Researcher: How does a nanobody grip a site made mostly of loops and rich in arginine, lysine and asparagine? These polar groups are comfortable in water, so a binder has to compensate for the water it displaces.

The target is a phospholipid-binding protein from Psychrobacter, possibly one domain of it: MAKKVPEGQQCLNYNGKSPATPSMTVSNIPTGAESLVFVYNDVSNKRMQHGGHGIVEFALPEGATSAEVPRVFGHTYEVPVGIEMVAEYRNRKGEAGGAYKPPCSGGKNHLYTVDVQAWQGDSVLAETTVEMGRY

The starting nanobody is: QVQLAESGGGLVQPGGSLRLSCSASGGDFSKFDYGWYRQAPGKQRELVASILSDESSETNYADSVKGRFTISRDNVEKRVYLEMNNLKPEDTAVYYCNADDDDDEYWGQGTQVTVSS

Folding the sequences together gives this model.
């Protein structure tokens, strides 16, 4: 059964209600990882497939092998403590920018994913892609 | 700038058929996802059908219209169609054409469809 983006978690243009990134507990973090980078994508849209919905970084405590990652609210540059914006999302013309763009296809059934990367310095130690859902 | 214009609405009896057409001008027709939305008085606008710009031209339909409505497009004539069959009073609404490529989004002015005996 195809996973769907929960009602209200779509962009404000389509009646989202305080939309934010999904809650995530990341486990099996490689030893030596210093941060997690989250790359938010719309894989049904060529222009949005490589972090077009935003890229953020979560700093890991020394020695962490799992982490509970805070939600990042859409449509704002404000990020929670422990999160830094790596790249703002791709804007429509005249649209305000921010760190995370919620799903915004208008219900056209696009597939949204997040790439979760564990980093040490300039090296990616591990990467996985998680399906966020269709909208 | 893309301009969208809907046509083909009207009054029809239950069980009847209509074909809506949306002409698109002023842009690269093939790069947009297209959708038909509808809004009845006192209700929120809802997606009825969509067709993606990618090579698959994947379509999607609201549950209430599956099997009765068909979306299609003609890249040569730069038109998007909605074939509506077995129309019901519940289908009464203003129907809007939408084009979206995530840089730009465009809406038509709407065409009224009324299904009444």
């Amino acid at each position: 059964m195809a996973k769907k983006v929960p009602e209200g978690q779509q962009c404000l243009n389509y009646n989202g209600k305080s939309p934010a990134t999904p809650s995530m507990t990341v486990s099996n973090i490689p030893t030596g990882a210093e941060s997690l980078v989250f790359v938010y994508n719309d894989v049904s849209n060529k222009r949005m497939q490589h972090g077009g919905h935003g890229i953020v970084e979560f700093a890991l405590p020394e020695g962490a092998t799992s982490a509970e990652v805070p939600r990042v609210f859409g449509h704002t540059y404000e990020v929670p403590v422990g999160i830094e914006m790596v790249a703002e999302y791709r804007n429509r013309k005249g649209e305000a920018g921010g760190a995370y763009k919620p799903p915004c296809s208008g219900g056209k059934n696009h597939l949204y994913t997040v790439d979760v990367q564990a980093w040490q310095g300039d090296s990616v130690l591990a990467e996985t892609t998680v399906e966020m859902g269709r909208y | 700038q893309v301009q969208l214009a809907e046509s083909g609405g009207g009054l029809v009896q239950p069980g009847g058929s209509l074909r809506l057409s949306c002409s698109a001008s002023g842009g690269d027709f093939s790069k947009f996802d297209y959708g038909w939305y509808r809004q009845a008085p006192g209700k929120q606008r809802e997606l009825v059908a969509s067709i993606l710009s990618d090579e698959s031209s994947e379509t999607n339909y609201a549950d209430s219209v599956k099997g009765r409505f068909t979306i299609s497009r003609d890249n040569v004539e730069k038109r998007v169609y909605l074939e509506m069959n077995n129309l019901k009073p519940e289908d009464t609404a203003v129907y809007y054409c939408n084009a979206d490529d995530d840089d730009d989004e465009y809406w038509g002015q709407g065409t009224q469809v009324t299904v009444s005996s």

Modeller: Every structure here is modelled, and every effect on binding is a computed judgement of the interface, with nothing measured. Numbering runs sequentially along each chain and follows no antibody scheme. Each trial mutates the reference, meaning the best design so far, and is compared with it.

Researcher: What does L52Q, in the binder's CDR2, do?

Modeller: Predicted binding is reduced. L52 rests against the target's H110, whereas the glutamine variant has no reliable placement on the target. A polar amide may be a poor substitute for hydrocarbon against that ring.

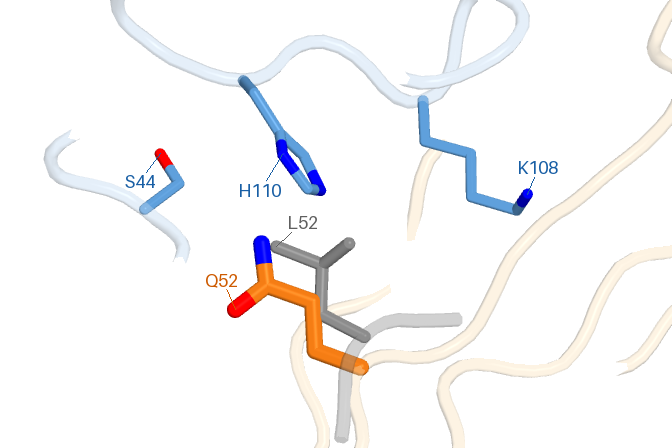
L52Q, with the old side chain gray, the new one orange, and target residues S44, K108 and H110 blue. These views use one predicted model apiece and draw its polar contacts as dashes; some don't hold up in repeat predictions, and the text doesn't count them.

Researcher: And L52I, at the same position?

Modeller: That gives a large predicted loss, so the starting design remains the reference. Where leucine meets the target's H110, isoleucine leaves the complex uncertain. Both are hydrophobic, which suggests that shape matters too: isoleucine branches closer to the backbone.

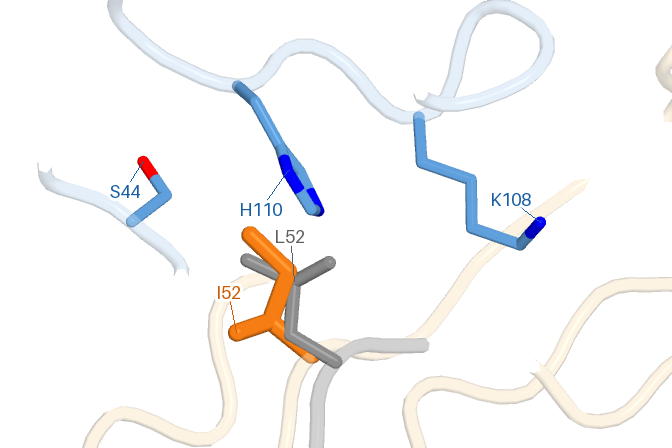
L52I beside target residues S44, K108 and H110.

Researcher: What about S57P+D103Q, in CDR2 and CDR3?

Modeller: Predicted binding is improved, and the pair becomes the reference. Position 57 has no consistent target contact before or after. D103 forms salt bridges with the target's R47 and R90; Q103 instead lies against R47, keeping the backbone hydrogen bond to target K93.

Elsewhere, binder L52 gains contact with target K108, and binder K31 no longer sits near the like charge of R47. The binder also loses D101's salt bridge to R47 and N60's hydrogen bond to target G107. Proline may stiffen CDR2, or glutamine may fit better, but neither mutation can be credited alone.

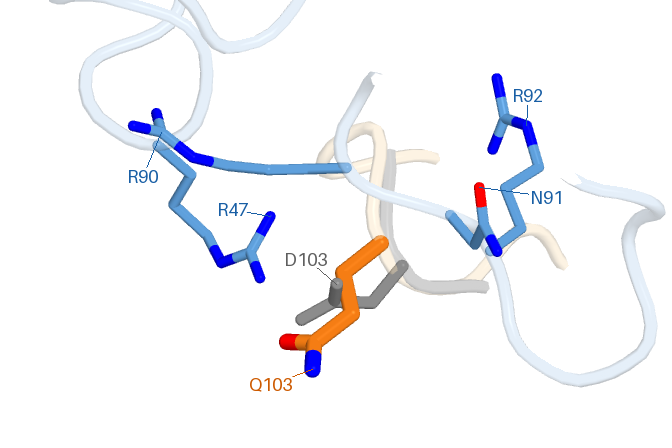
D103Q with target residues R47, R90, N91 and R92.

Researcher: How does D101W+E105N, both in CDR3, fare?

Modeller: Predicted binding is sharply reduced. In the reference, D101 only grazes the target's N45 and R47, while E105 hydrogen-bonds to target Y14. The variant has no dependable binding geometry, so the contacts cannot separate added bulk at 101, shorter reach at 105 and lost charge. Both mutations are dropped.

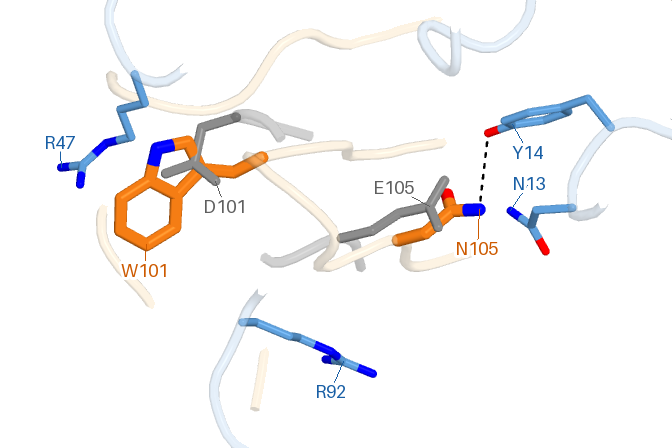
D101W+E105N with target residues N13, Y14, R47 and R92.

Researcher: What happens with D102G, in the same loop?

Modeller: It brings a predicted gain and is carried forward. D102 makes salt bridges with the target's R92 and K101, hydrogen-bonds to its N45 and touches its M48, but also sits near its negatively charged D42. G102 simply makes a backbone hydrogen bond to target R47. Relief of repulsion, or glycine's backbone freedom, may outweigh the lost salt bridges.

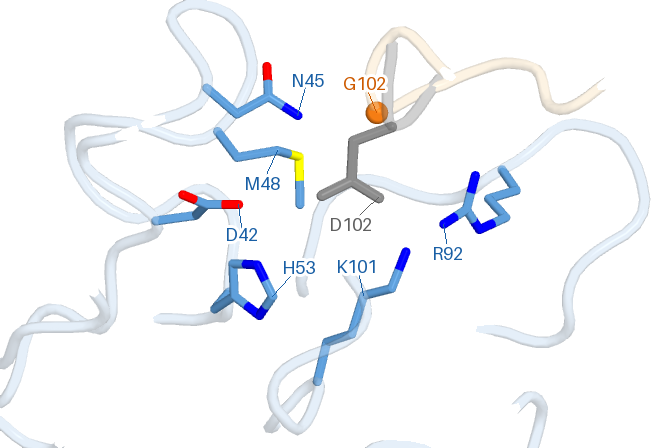
D102G among target residues D42, N45, M48, R92 and K101.

Researcher: And D100E, also in CDR3?

Modeller: The predicted loss is large. D100 forms a salt bridge with the target's R92, and with glutamate the binder cannot be placed reliably. The charge is the same, so the extra methylene probably puts the carboxylate where it fits poorly.

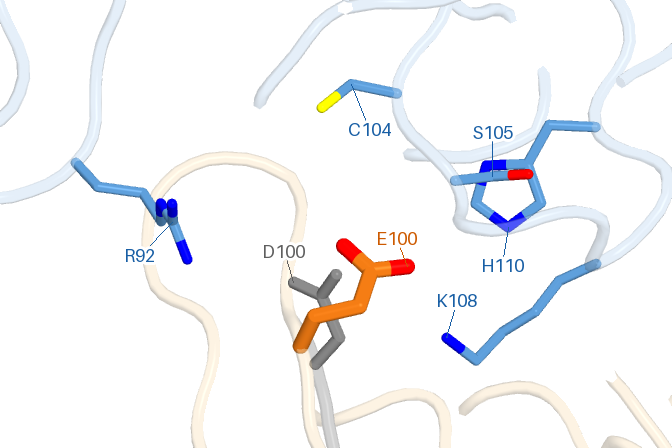
D100E near target residues R92, C104, S105, K108 and H110.

Researcher: What does D100P do there?

Modeller: Predicted binding is again greatly reduced, and D100 stays. Proline cannot pair with the target's R92 as aspartate does, and no convincing complex emerges. Together, these trials suggest a need for a short acid, although proline may also distort the loop.

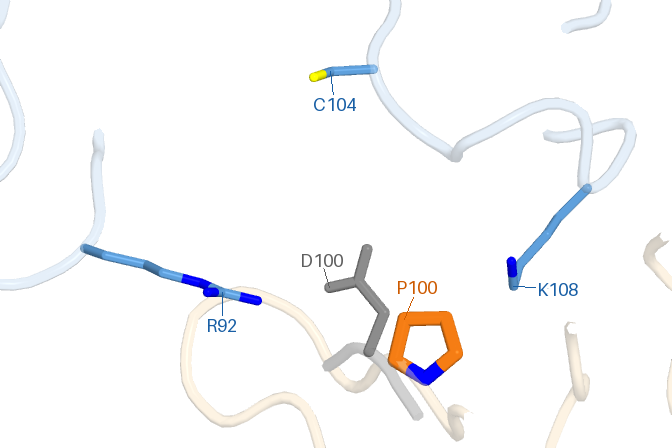
D100P near target residues R92, C104 and K108.

Researcher: How about D33E, in CDR1?

Modeller: Predicted binding is essentially unchanged, so the reference keeps D33. Either acid lies against the target's K108 and hydrogen-bonds to its H110. Glutamate adds packing against H110, and binder Q44 meets target N15, but binder L52 loses contact with K108 and H110, and binder E55 stops packing against target K46. These shifts may roughly cancel.

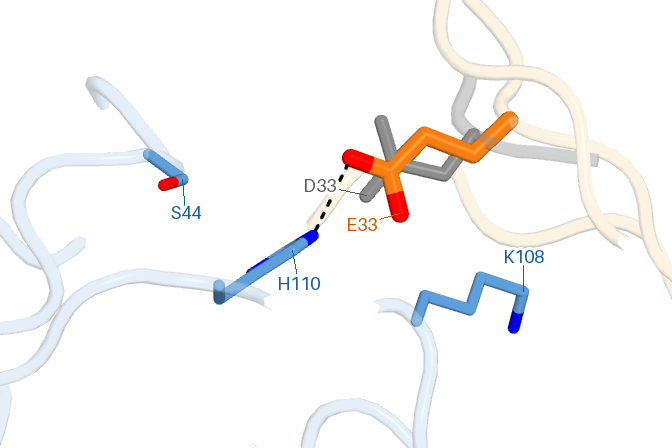
D33E with target residues S44, K108 and H110.

Researcher: What follows from G35V, further along CDR1?

Modeller: A large predicted loss. G35 just brushes the target's K108, and the valine variant has no well-defined docking. A branched side chain plausibly takes up room that the lysine needs. Glycine is retained.

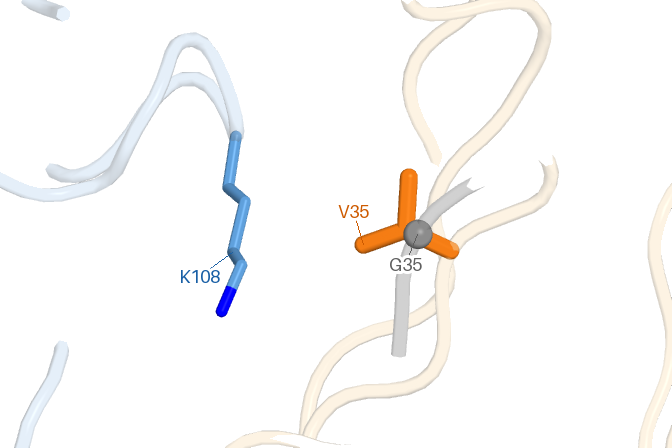
G35V beside target residue K108.

Researcher: And S50P, in CDR2?

Modeller: Predicted binding is strongly reduced, so serine stays. S50 also sits against the target's K108, and with proline the arrangement of the chains becomes uncertain. Proline removes a backbone hydrogen-bond donor as well as the hydroxyl, and may deform the surface that receives the lysine.

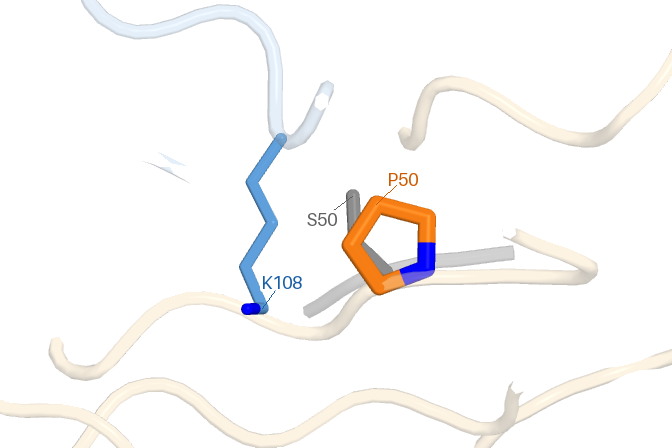
S50P beside target residue K108.

Researcher: What about S50T+E55D, both in CDR2?

Modeller: The pair gives a large predicted loss and is discarded. In the reference, S50 contacts the target's K108, while E55 rests against its K46 and forms a salt bridge with it. The variant yields no trustworthy complex, and this trial alone cannot assign the loss to either mutation.

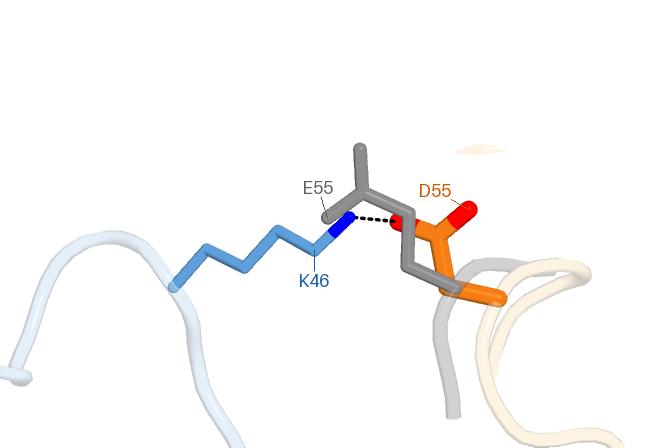
E55D, from S50T+E55D, beside target residue K46.

Researcher: What does E55D do alone?

Modeller: It leaves predicted binding about the same, and the reference keeps E55. The shorter acid preserves both the packing and the salt bridge with target K46. That points to S50T as the likely cause of the previous loss, perhaps because even an extra methyl group crowds target K108.

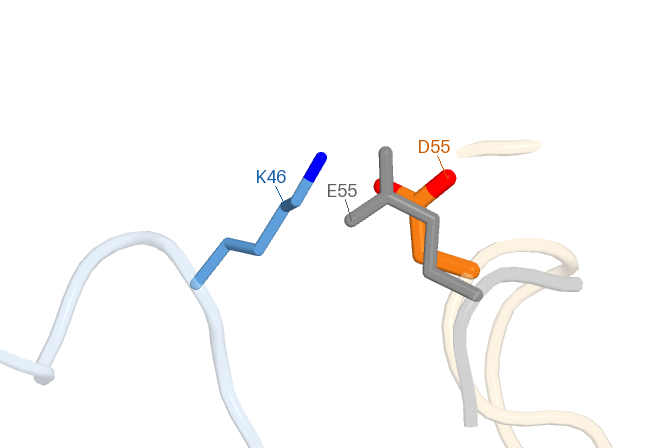
E55D beside target residue K46.

Researcher: How does L52Y+E105M, spanning CDR2 and CDR3, come out?

Modeller: Predicted binding is much reduced, and neither is kept. Reference L52 touches the target's K108 and H110, and E105 hydrogen-bonds to its N13 and Y14. The new contacts are too uncertain to read. A poorly fitting tyrosine would agree with the other mutations at 52, but methionine's share is unknown.

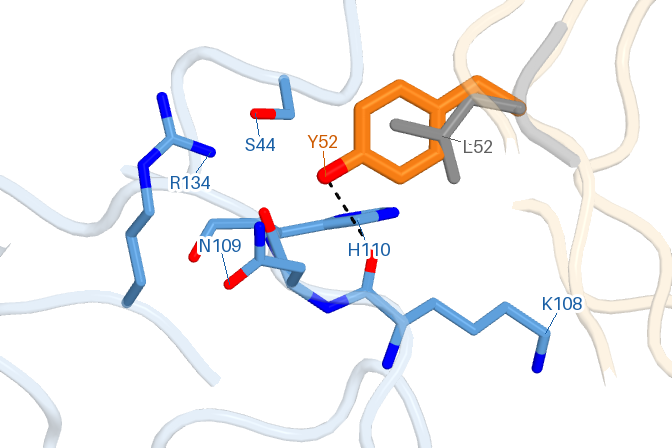
L52Y with target residues S44, K108, N109, H110 and R134.

Researcher: And G102D+Q103F, in CDR3?

Modeller: This is a predicted loss, so the reference stands. Aspartate trades glycine's backbone hydrogen bond to target R47 for contacts with the target's N45 and M48 and a salt bridge to its R92, again close to its D42. F103 keeps glutamine's packing against R47, adding contact with M48 and a backbone hydrogen bond to target K93. Binder D101 gains a salt bridge to R47, while binder K31 brings a like charge near it.

Added contacts evidently need not help. The earlier D102G result makes aspartate the suspect, though phenylalanine's effect is not isolated.

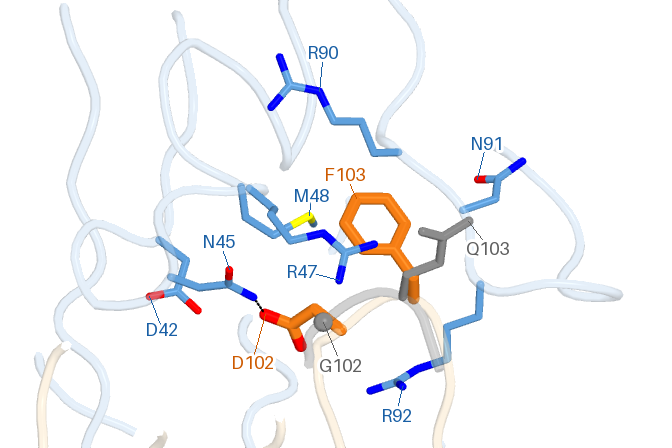
G102D+Q103F among target residues D42, N45, R47, M48 and R92.

Researcher: What does E105P, near the end of CDR3, do?

Modeller: Predicted binding is greatly improved, and this becomes the reference. E105 hydrogen-bonds to the target's N13 and Y14, whereas proline nestles against both. Binder N98 and D100 now hydrogen-bond to Y14, and the backbone of binder D101 bonds to target N45. Some contacts go: binder L52 with target H110, binder N60 with target N109, and binder E58's salt bridge with target R134.

Proline's ring often pairs well with aromatic side chains. It may also hold CDR3 in a shape that lets its neighbours take over the hydrogen bonding.

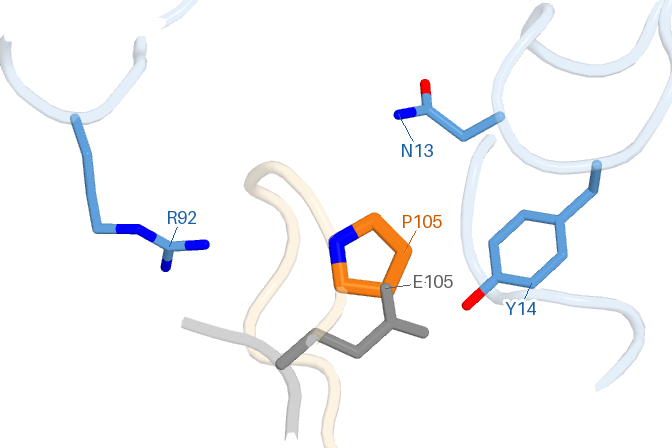
E105P with target residues N13, Y14 and R92.

Researcher: And D101N, in that same loop?

Modeller: Predicted binding is reduced, so D101 stays. Asparagine keeps the backbone hydrogen bond to the target's N45 but loses aspartate's salt bridges to its R47 and R92. Binder Q103 also loses its hydrogen bond to the R92 backbone. Since the two side chains are similar in size, the missing charge is the likely cause.

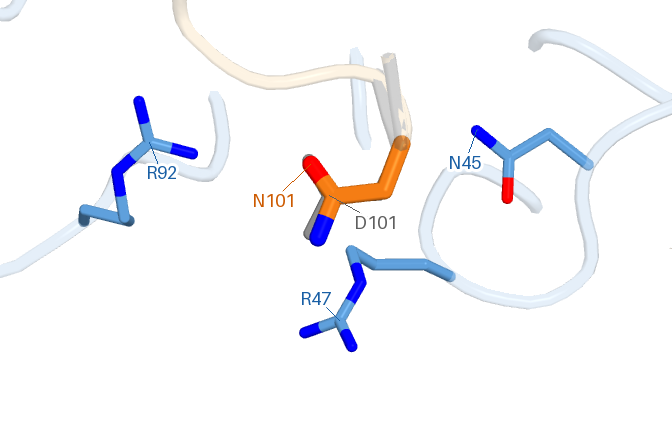
D101N with target residues N45, R47 and R92.

Researcher: Which design is best overall?

Modeller: The one carrying S57P+D102G+D103Q+E105P, whose predicted binding is greatly improved over the start and whose interface is modelled with confidence.

Its sequence is: QVQLAESGGGLVQPGGSLRLSCSASGGDFSKFDYGWYRQAPGKQRELVASILSDESPETNYADSVKGRFTISRDNVEKRVYLEMNNLKPEDTAVYYCNADDGQDPYWGQGTQVTVSS

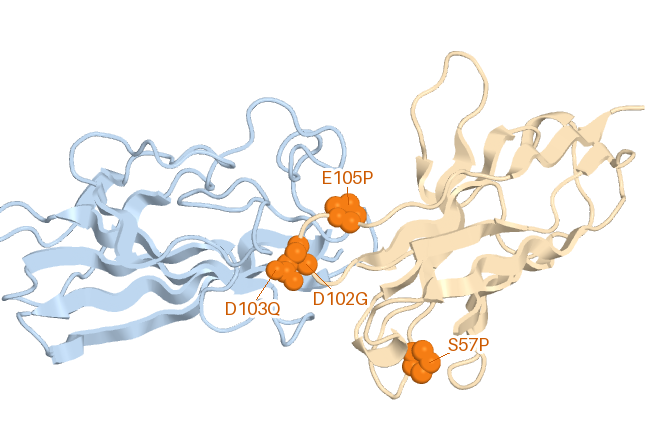
The whole final complex, with the target pale blue, the binder pale orange and the side chains that differ from the start as orange spheres.

Researcher: What does this target want from a binder?

Modeller: The predictions favor a close fit around the target's K108. Binder D33, S50 and L52 lie against it, while Y37 and N98, neither tested by mutation, hydrogen-bond to it. They favor keeping glycine at 35, serine at 50 and leucine at 52, while either acid serves at 33 and 55.

In CDR3, they favor selectively placed negative charge: a short aspartate at 100, and another at 101 facing the target's R47 and R92. Glycine suits 102, and proline suits 105, against the target's N13 and Y14. Glutamine at 103 lies along the target's R47, N91 and R92, though its predicted benefit is seen only together with proline at 57.

The predictions argue against adding bulk around the target's K108, lengthening or replacing the acid at 100, neutralizing 101, and putting an acid at 102 near the target's D42, however many basic residues surround it.